Biochemist: The target is a plastocyanin/azurin family copper-binding protein from Hyphomicrobium: MPKIKLSVVLVGLLQFALTAPTSAGEIARVTINQLAFSPSDIEAKVGDTVEWINGDFIDHTATAKTGEWDVTIVAGHSAQLRLTRAGSFSYFCRVHPNMTGTINVVAN

The starting design is a 69-residue minibinder: EEYREIVKFREGEASKFIQSLYEYLRERDSEVRAEMRGNVLIYYFRGRRFIFEYSEDEDGIETIKIIIQ

Folding the sequences together gives this model.
Amino acid sequence: MPKIKLSVVLVGLLQFALTAPTSAGEIARVTINQLAFSPSDIEAKVGDTVEWINGDFIDHTATAKTGEWDVTIVAGHSAQLRLTRAGSFSYFCRVHPNMTGTINVVAN
Amino acid sequence: EEYREIVKFREGEASKFIQSLYEYLRERDSEVRAEMRGNVLIYYFRGRRFIFEYSEDEDGIETIKIIIQ
């Protein structure tokens, strides 16, 4: 096996170290069944992703009360939202406003 | 007596129909309520029940049985 020169190894190590991804966020999952978000209250970190999985046969939304986001979750499908800002966000479904939840996002 | 109808939809269209109906009812009476269990959705509007029984075949054709009581 040919030996790799030290400079090639060093460049490869630096490329790997410098191109390593920033911390990948975790996925917090919320299911939608029977006109309800479950769990209704979650905690996450900035950089995490929330995934809503719609088990109902009608579309729903997850709409932040203060307007930061509005996500449509098609019946039988899922949708995702990356959390980019710390805060406590109450949200609801625009069609069924009694469907509510809270995402508490903490800084990293 | 009750009203009964069976309607077929292209994939995804049943949800749009049901959502539009709920929004229409809510605009006329904000106390309209919704309950769902499994494949059955019920809207309560002014003492009536609008019942939607959902099914889907393997080709994605959606069938809603509508019952108004």

How does it sit?

Structural biologist: Its first helix and its sheet meet the target's loops. From the helix, Ser15 and Ile18 lie against target Ile58, with Ser15 also hydrogen-bonding to the backbone of target Asp59. Gln19, Tyr22 and Arg26 line the target's Val95 to Pro97. From the sheet, Met36, Leu41 and Tyr54 gather around target Phe57. All structures and effects here come from computation, not experiment.

Biochemist: What is your verdict on Glu35Lys + Val40Ser?

Structural biologist: Unfavourable; predicted binding goes down. These strand residues only graze target Leu35 and Phe57, and the mutant cannot be placed reliably. Either the charge reversal or the loss of a strand-favouring valine could be responsible.

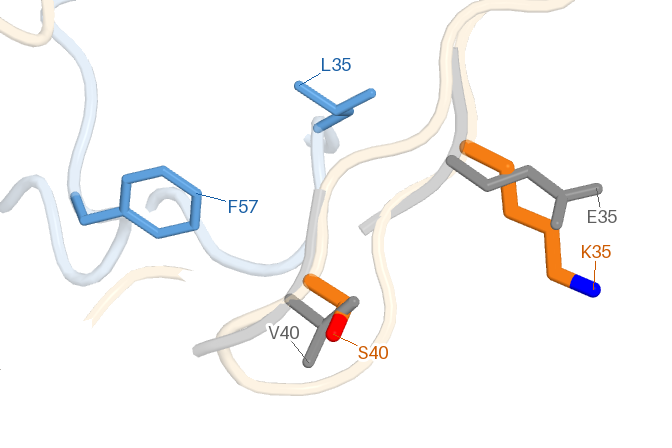
Glu35Lys + Val40Ser near target Leu35 and Phe57, with old side chains gray, new ones orange and target residues blue. Here and below, any dashes link polar atoms that lie close in one sampled model; the discussion ignores those that don't recur across predictions.

Biochemist: With Tyr22Ile, would binding get stronger?

Structural biologist: No, it is predicted to weaken. The helix tyrosine rests against target Val95 and His96, while isoleucine gives no dependable pose. A shorter, branched side chain probably cannot replace the ring's broad face.

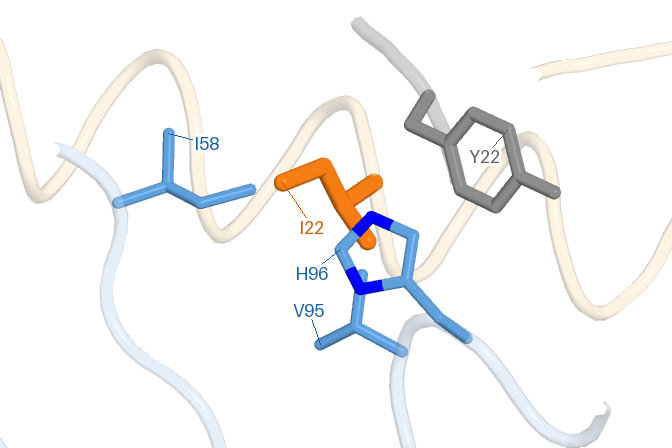
Tyr22Ile laid onto the template's pose, with target Ile58, Val95 and His96.

Biochemist: Is Tyr22Phe + Phe52Leu a gain, a loss or neutral?

Structural biologist: Neutral, as modelled, so the template stays. Phenylalanine keeps the contacts with target Val95 and His96, suggesting that the ring matters more than the hydroxyl. In the sheet, Leu52 gives up a marginal contact with target Phe57.

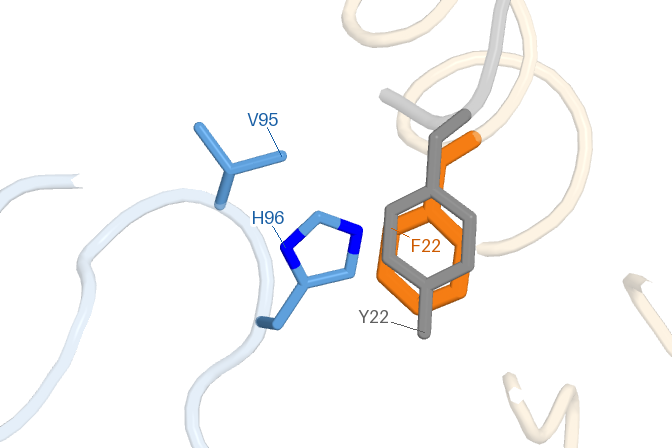
Tyr22Phe beside target Val95 and His96.

Biochemist: Does Ala34Pro + Tyr43His raise, lower or preserve binding?

Structural biologist: It lowers predicted binding sharply. Both original strand residues lightly touch target His96, and Ala34 also brushes target Leu35. The mutant has no trustworthy pose, and the blame cannot be divided.

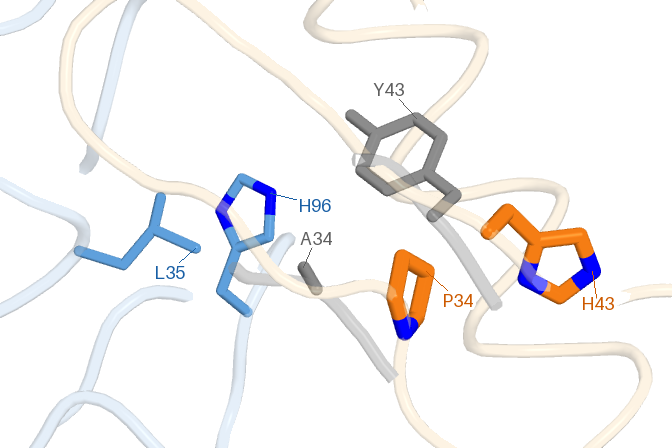
Ala34Pro + Tyr43His laid onto the template's pose, with target Leu35 and His96.

Biochemist: Does Arg37His + Tyr54Phe weaken the interaction?

Structural biologist: Yes, in the prediction. In the template's sheet, Arg37 skims target Gln34 and Tyr54 leans on target Phe57. The mutant's placement is uncertain, so contacts cannot say whether losing the arginine or the hydroxyl matters.

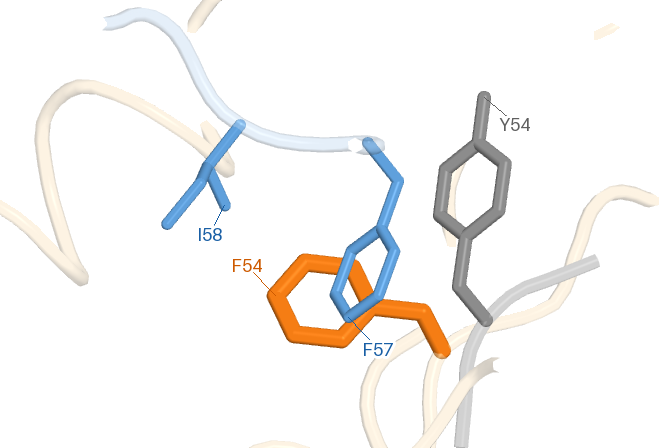
Tyr54Phe near target Phe57 and Ile58.

Biochemist: Your verdict on Glu35Asp + Tyr43Phe?

Structural biologist: Unfavourable; computed binding falls. The original residues have only faint contacts with target Leu35 and His96. Both substitutions are conservative, yet the pose becomes unreliable, and the contacts do not explain why.

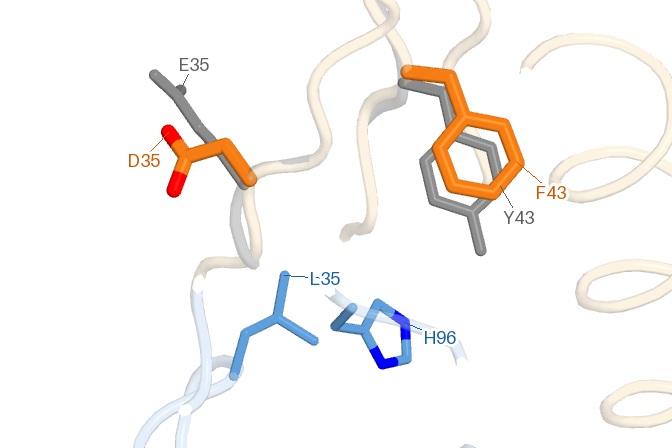
Glu35Asp + Tyr43Phe near target Leu35 and His96.

Biochemist: Would Tyr43Arg + Phe52Met strengthen binding?

Structural biologist: No, it is expected to weaken. Rings at the fringes of target His96 and Phe57 become flexible chains, and no convincing pose emerges. Every mutant replacing Tyr43 has fared worse, perhaps because it supports the fold, though it never changes alone.

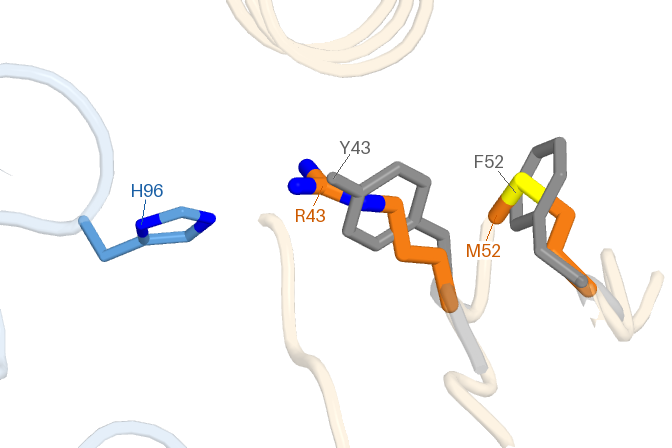
Tyr43Arg + Phe52Met laid onto the template's pose, with target His96.

Biochemist: How would you label Glu23Leu?

Structural biologist: A predicted gain, and it becomes the template. The helix glutamate hardly reaches target Val95, whereas leucine settles against it. Binder Arg26 also gains hydrogen bonds to the backbone of target Arg94 and Val95. A nonpolar neighbour probably suits the valine better, and removing the acid may free the arginine to face the target.

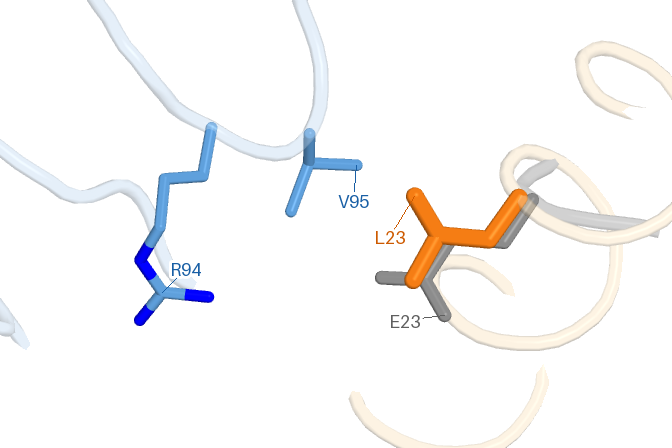
Glu23Leu beside target Arg94 and Val95.

Biochemist: What does Gln19His + Leu23Ile do to binding?

Structural biologist: It raises it, by prediction, and both substitutions carry forward. His19 keeps glutamine's contact with target Val95, reaches target Ile58 and hydrogen-bonds to the backbone of target Asp59. Ile23 loses steady contact with the target, and binder Leu41 loses target Ile58. The new hydrogen bond is a plausible cause, but it is not isolated.

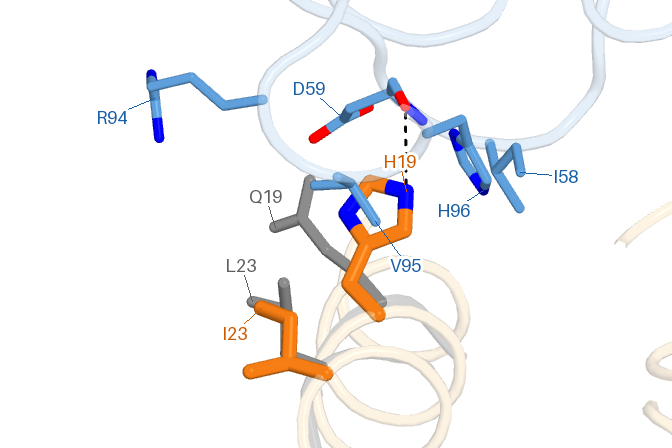
Gln19His + Leu23Ile with target Ile58, Asp59, Arg94, Val95 and His96.

Biochemist: Does His19Asn + Ala34Pro weaken the interaction?

Structural biologist: No, the modelled interaction tightens greatly, making this the template. Asn19 gives up target Ile58 but keeps the Asp59 backbone bond and the Val95 contact. Pro34 nestles against target Leu35 and His96, which alanine only brushed. Binder Ile23 now meets target Val95, and Leu41 regains target Ile58. The smaller asparagine may let the surfaces close while proline fills a gap, though neither earns sole credit. Proline's earlier poor showing may reflect its partner, Tyr43His, or the different template.

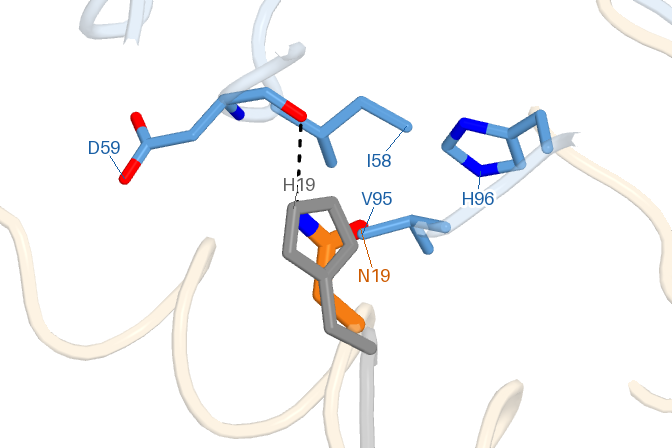
His19Asn with target Ile58, Asp59, Val95 and His96.

Biochemist: What verdict would you give Glu35Asp alone?

Structural biologist: Neutral; predicted binding is flat, and the template stays. Either acid just grazes target Leu35. That hints that Tyr43Phe drove the earlier loss, although the template has since changed.

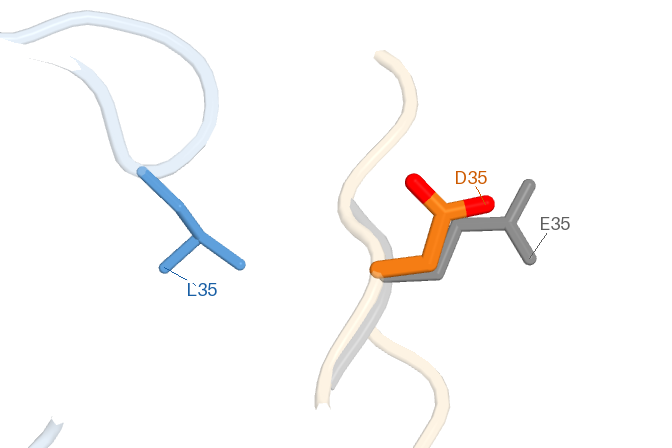
Glu35Asp near target Leu35.

Biochemist: If the binder carried Arg26Lys + Glu35Leu, would it bind more strongly?

Structural biologist: No, the prediction is weaker binding. Lysine keeps the hydrogen bond to the target's Val95 backbone but loses the one to Arg94, along with the Pro97 contact. Binder Leu35 stays as peripheral as the glutamate, offering no apparent compensation.

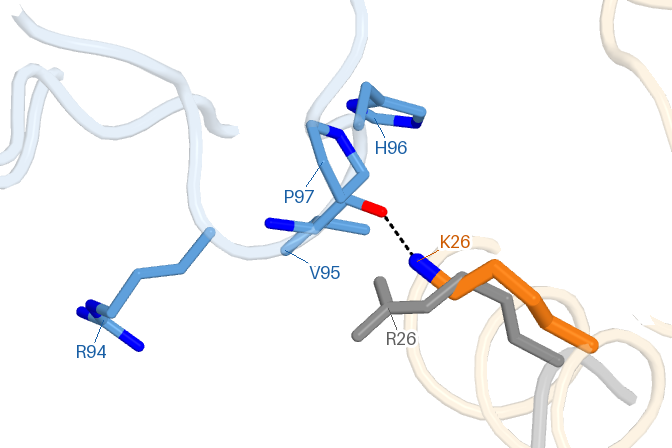
Arg26Lys with target Arg94, Val95, His96 and Pro97.

Biochemist: Gain, loss or neutral for Arg26Tyr + Leu41Val?

Structural biologist: A computed loss. Tyrosine still lies against target Pro97 but makes none of arginine's backbone hydrogen bonds. The shorter Val41 holds target Phe57 but no longer reaches Ile58. Either could contribute.

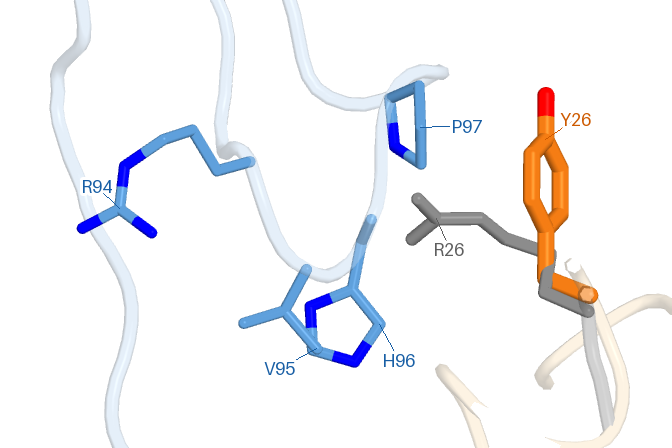
Arg26Tyr with target Arg94, Val95, His96 and Pro97.

Biochemist: Does Asn19Gly raise, lower or preserve binding?

Structural biologist: It lowers it greatly in the model. Glycine loses the hydrogen bond to the target's Asp59 backbone and scarcely meets Val95. Binder Ser15 gains contact with target Asp59, evidently not enough. Asparagine seems to link two target loops, and glycine may also loosen the helix.

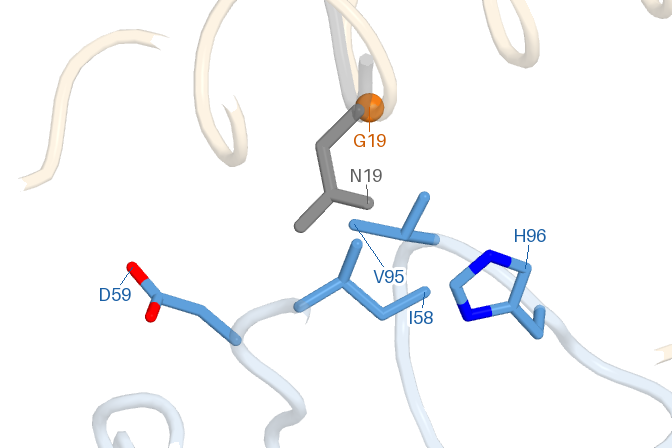
Asn19Gly with target Ile58, Asp59, Val95 and His96.

Biochemist: Does Arg26Lys by itself weaken the interaction?

Structural biologist: Yes, it is predicted to. Here lysine only skims target Val95 and Pro97, without the backbone hydrogen bonds. Positive charge alone appears insufficient; arginine's broad guanidinium group can bridge neighbouring carbonyls more readily than a single amine.

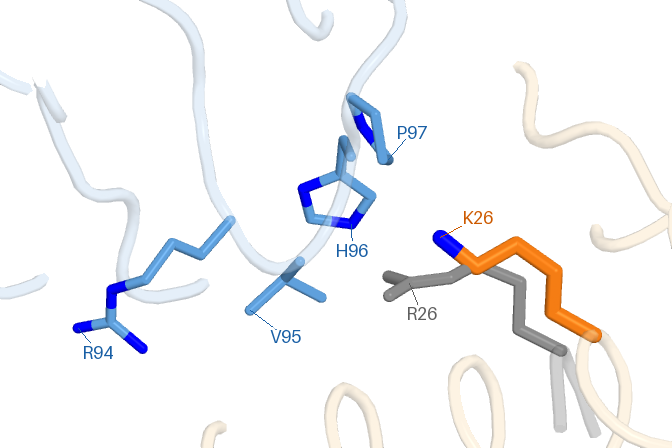
Arg26Lys with target Arg94, Val95, His96 and Pro97.

Biochemist: And the verdict on Ile18Thr?

Structural biologist: Unfavourable; expected binding drops. Isoleucine sits snugly against target Ile58, which the smaller, more polar threonine hardly reaches. Binder Ser15 also loses a hydrogen bond to target Asp59, so this nonpolar contact may help position the helix.

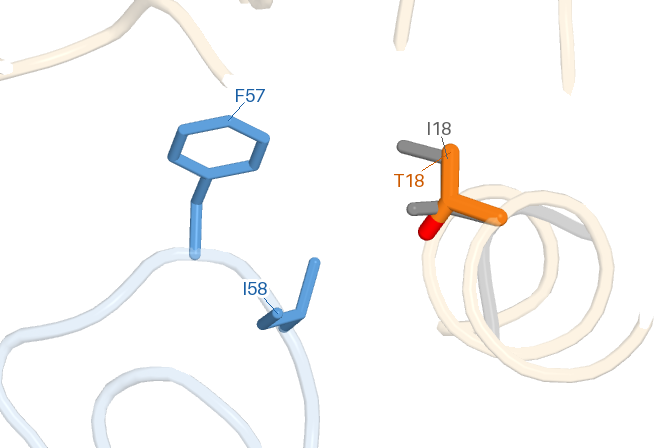
Ile18Thr near target Phe57 and Ile58.

Biochemist: Would Met36Asn make binding stronger?

Structural biologist: No, modelled binding weakens. From the second strand, methionine spans the target's Gln34, Leu35, Asp56, Phe57 and Ile58. Asparagine retains only Gln34 and Leu35, and is probably too short and polar for this largely greasy patch.

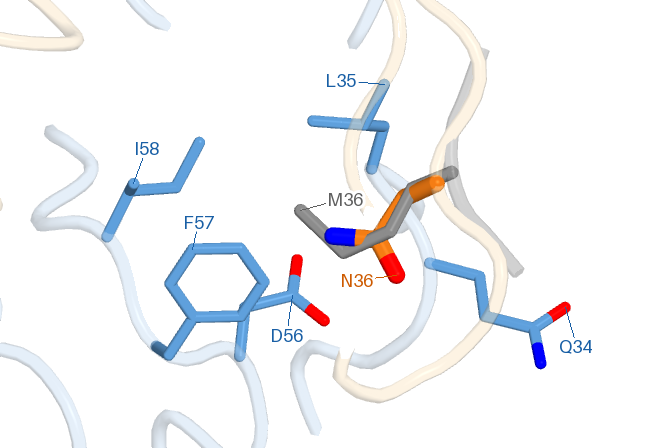
Met36Asn with target Gln34, Leu35, Asp56, Phe57 and Ile58.

Biochemist: How would you label Tyr22Asn + Asn39Ile?

Structural biologist: A large predicted loss. The ring against target Val95 and His96 goes, a loop residue at the edge of target Phe57 turns hydrophobic, and no reliable pose remains. Losing the ring fits the Tyr22Ile result, though Asn39Ile may contribute.

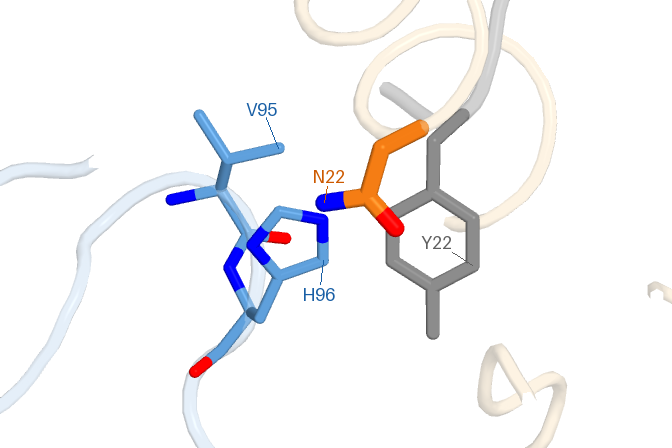
Tyr22Asn laid onto the template's pose, with target Val95 and His96.

Biochemist: Which design is best overall?

Structural biologist: The one with Gln19Asn + Glu23Ile + Ala34Pro relative to the start. It has a confidently modelled interface and far better predicted binding: EEYREIVKFREGEASKFINSLYIYLRERDSEVRPEMRGNVLIYYFRGRRFIFEYSEDEDGIETIKIIIQ

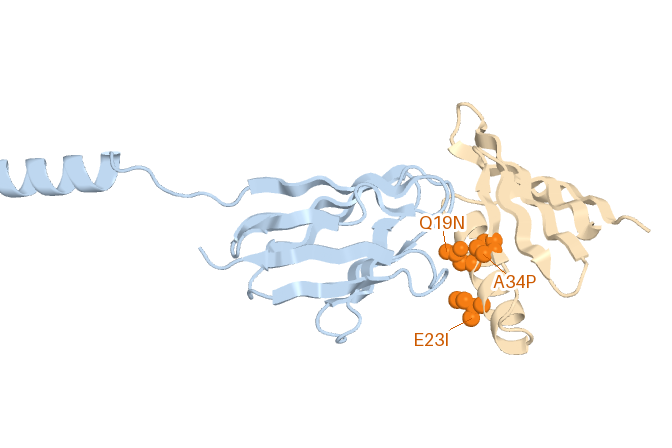
The final complex, with the target pale blue, the binder pale orange and side chains that differ from the start as orange spheres.

Biochemist: So what does this target want from a binder?

Structural biologist: The predictions favour nonpolar cover for its loops, pinned by hydrogen bonds to their backbone. Around target Phe57 and Ile58, that means the binder's Ile18 and long, hydrophobic Met36, supported by Leu41 and Tyr54. Around target Val95 and His96, it means an aromatic ring at binder position 22, an aliphatic residue at 23 and, alongside Asn19, proline at 34. Binder Ser15 and Asn19 supply hydrogen bonds to target Asp59, and Arg26 to the backbone of target Arg94 and Val95.

The predictions argue against small polar residues at binder positions 18 and 36, glycine at 19, a nonaromatic 22, glutamate at 23 and lysine for Arg26. More tentatively, they favour leaving Tyr43 alone, while the peripheral position 35 tolerates either acid.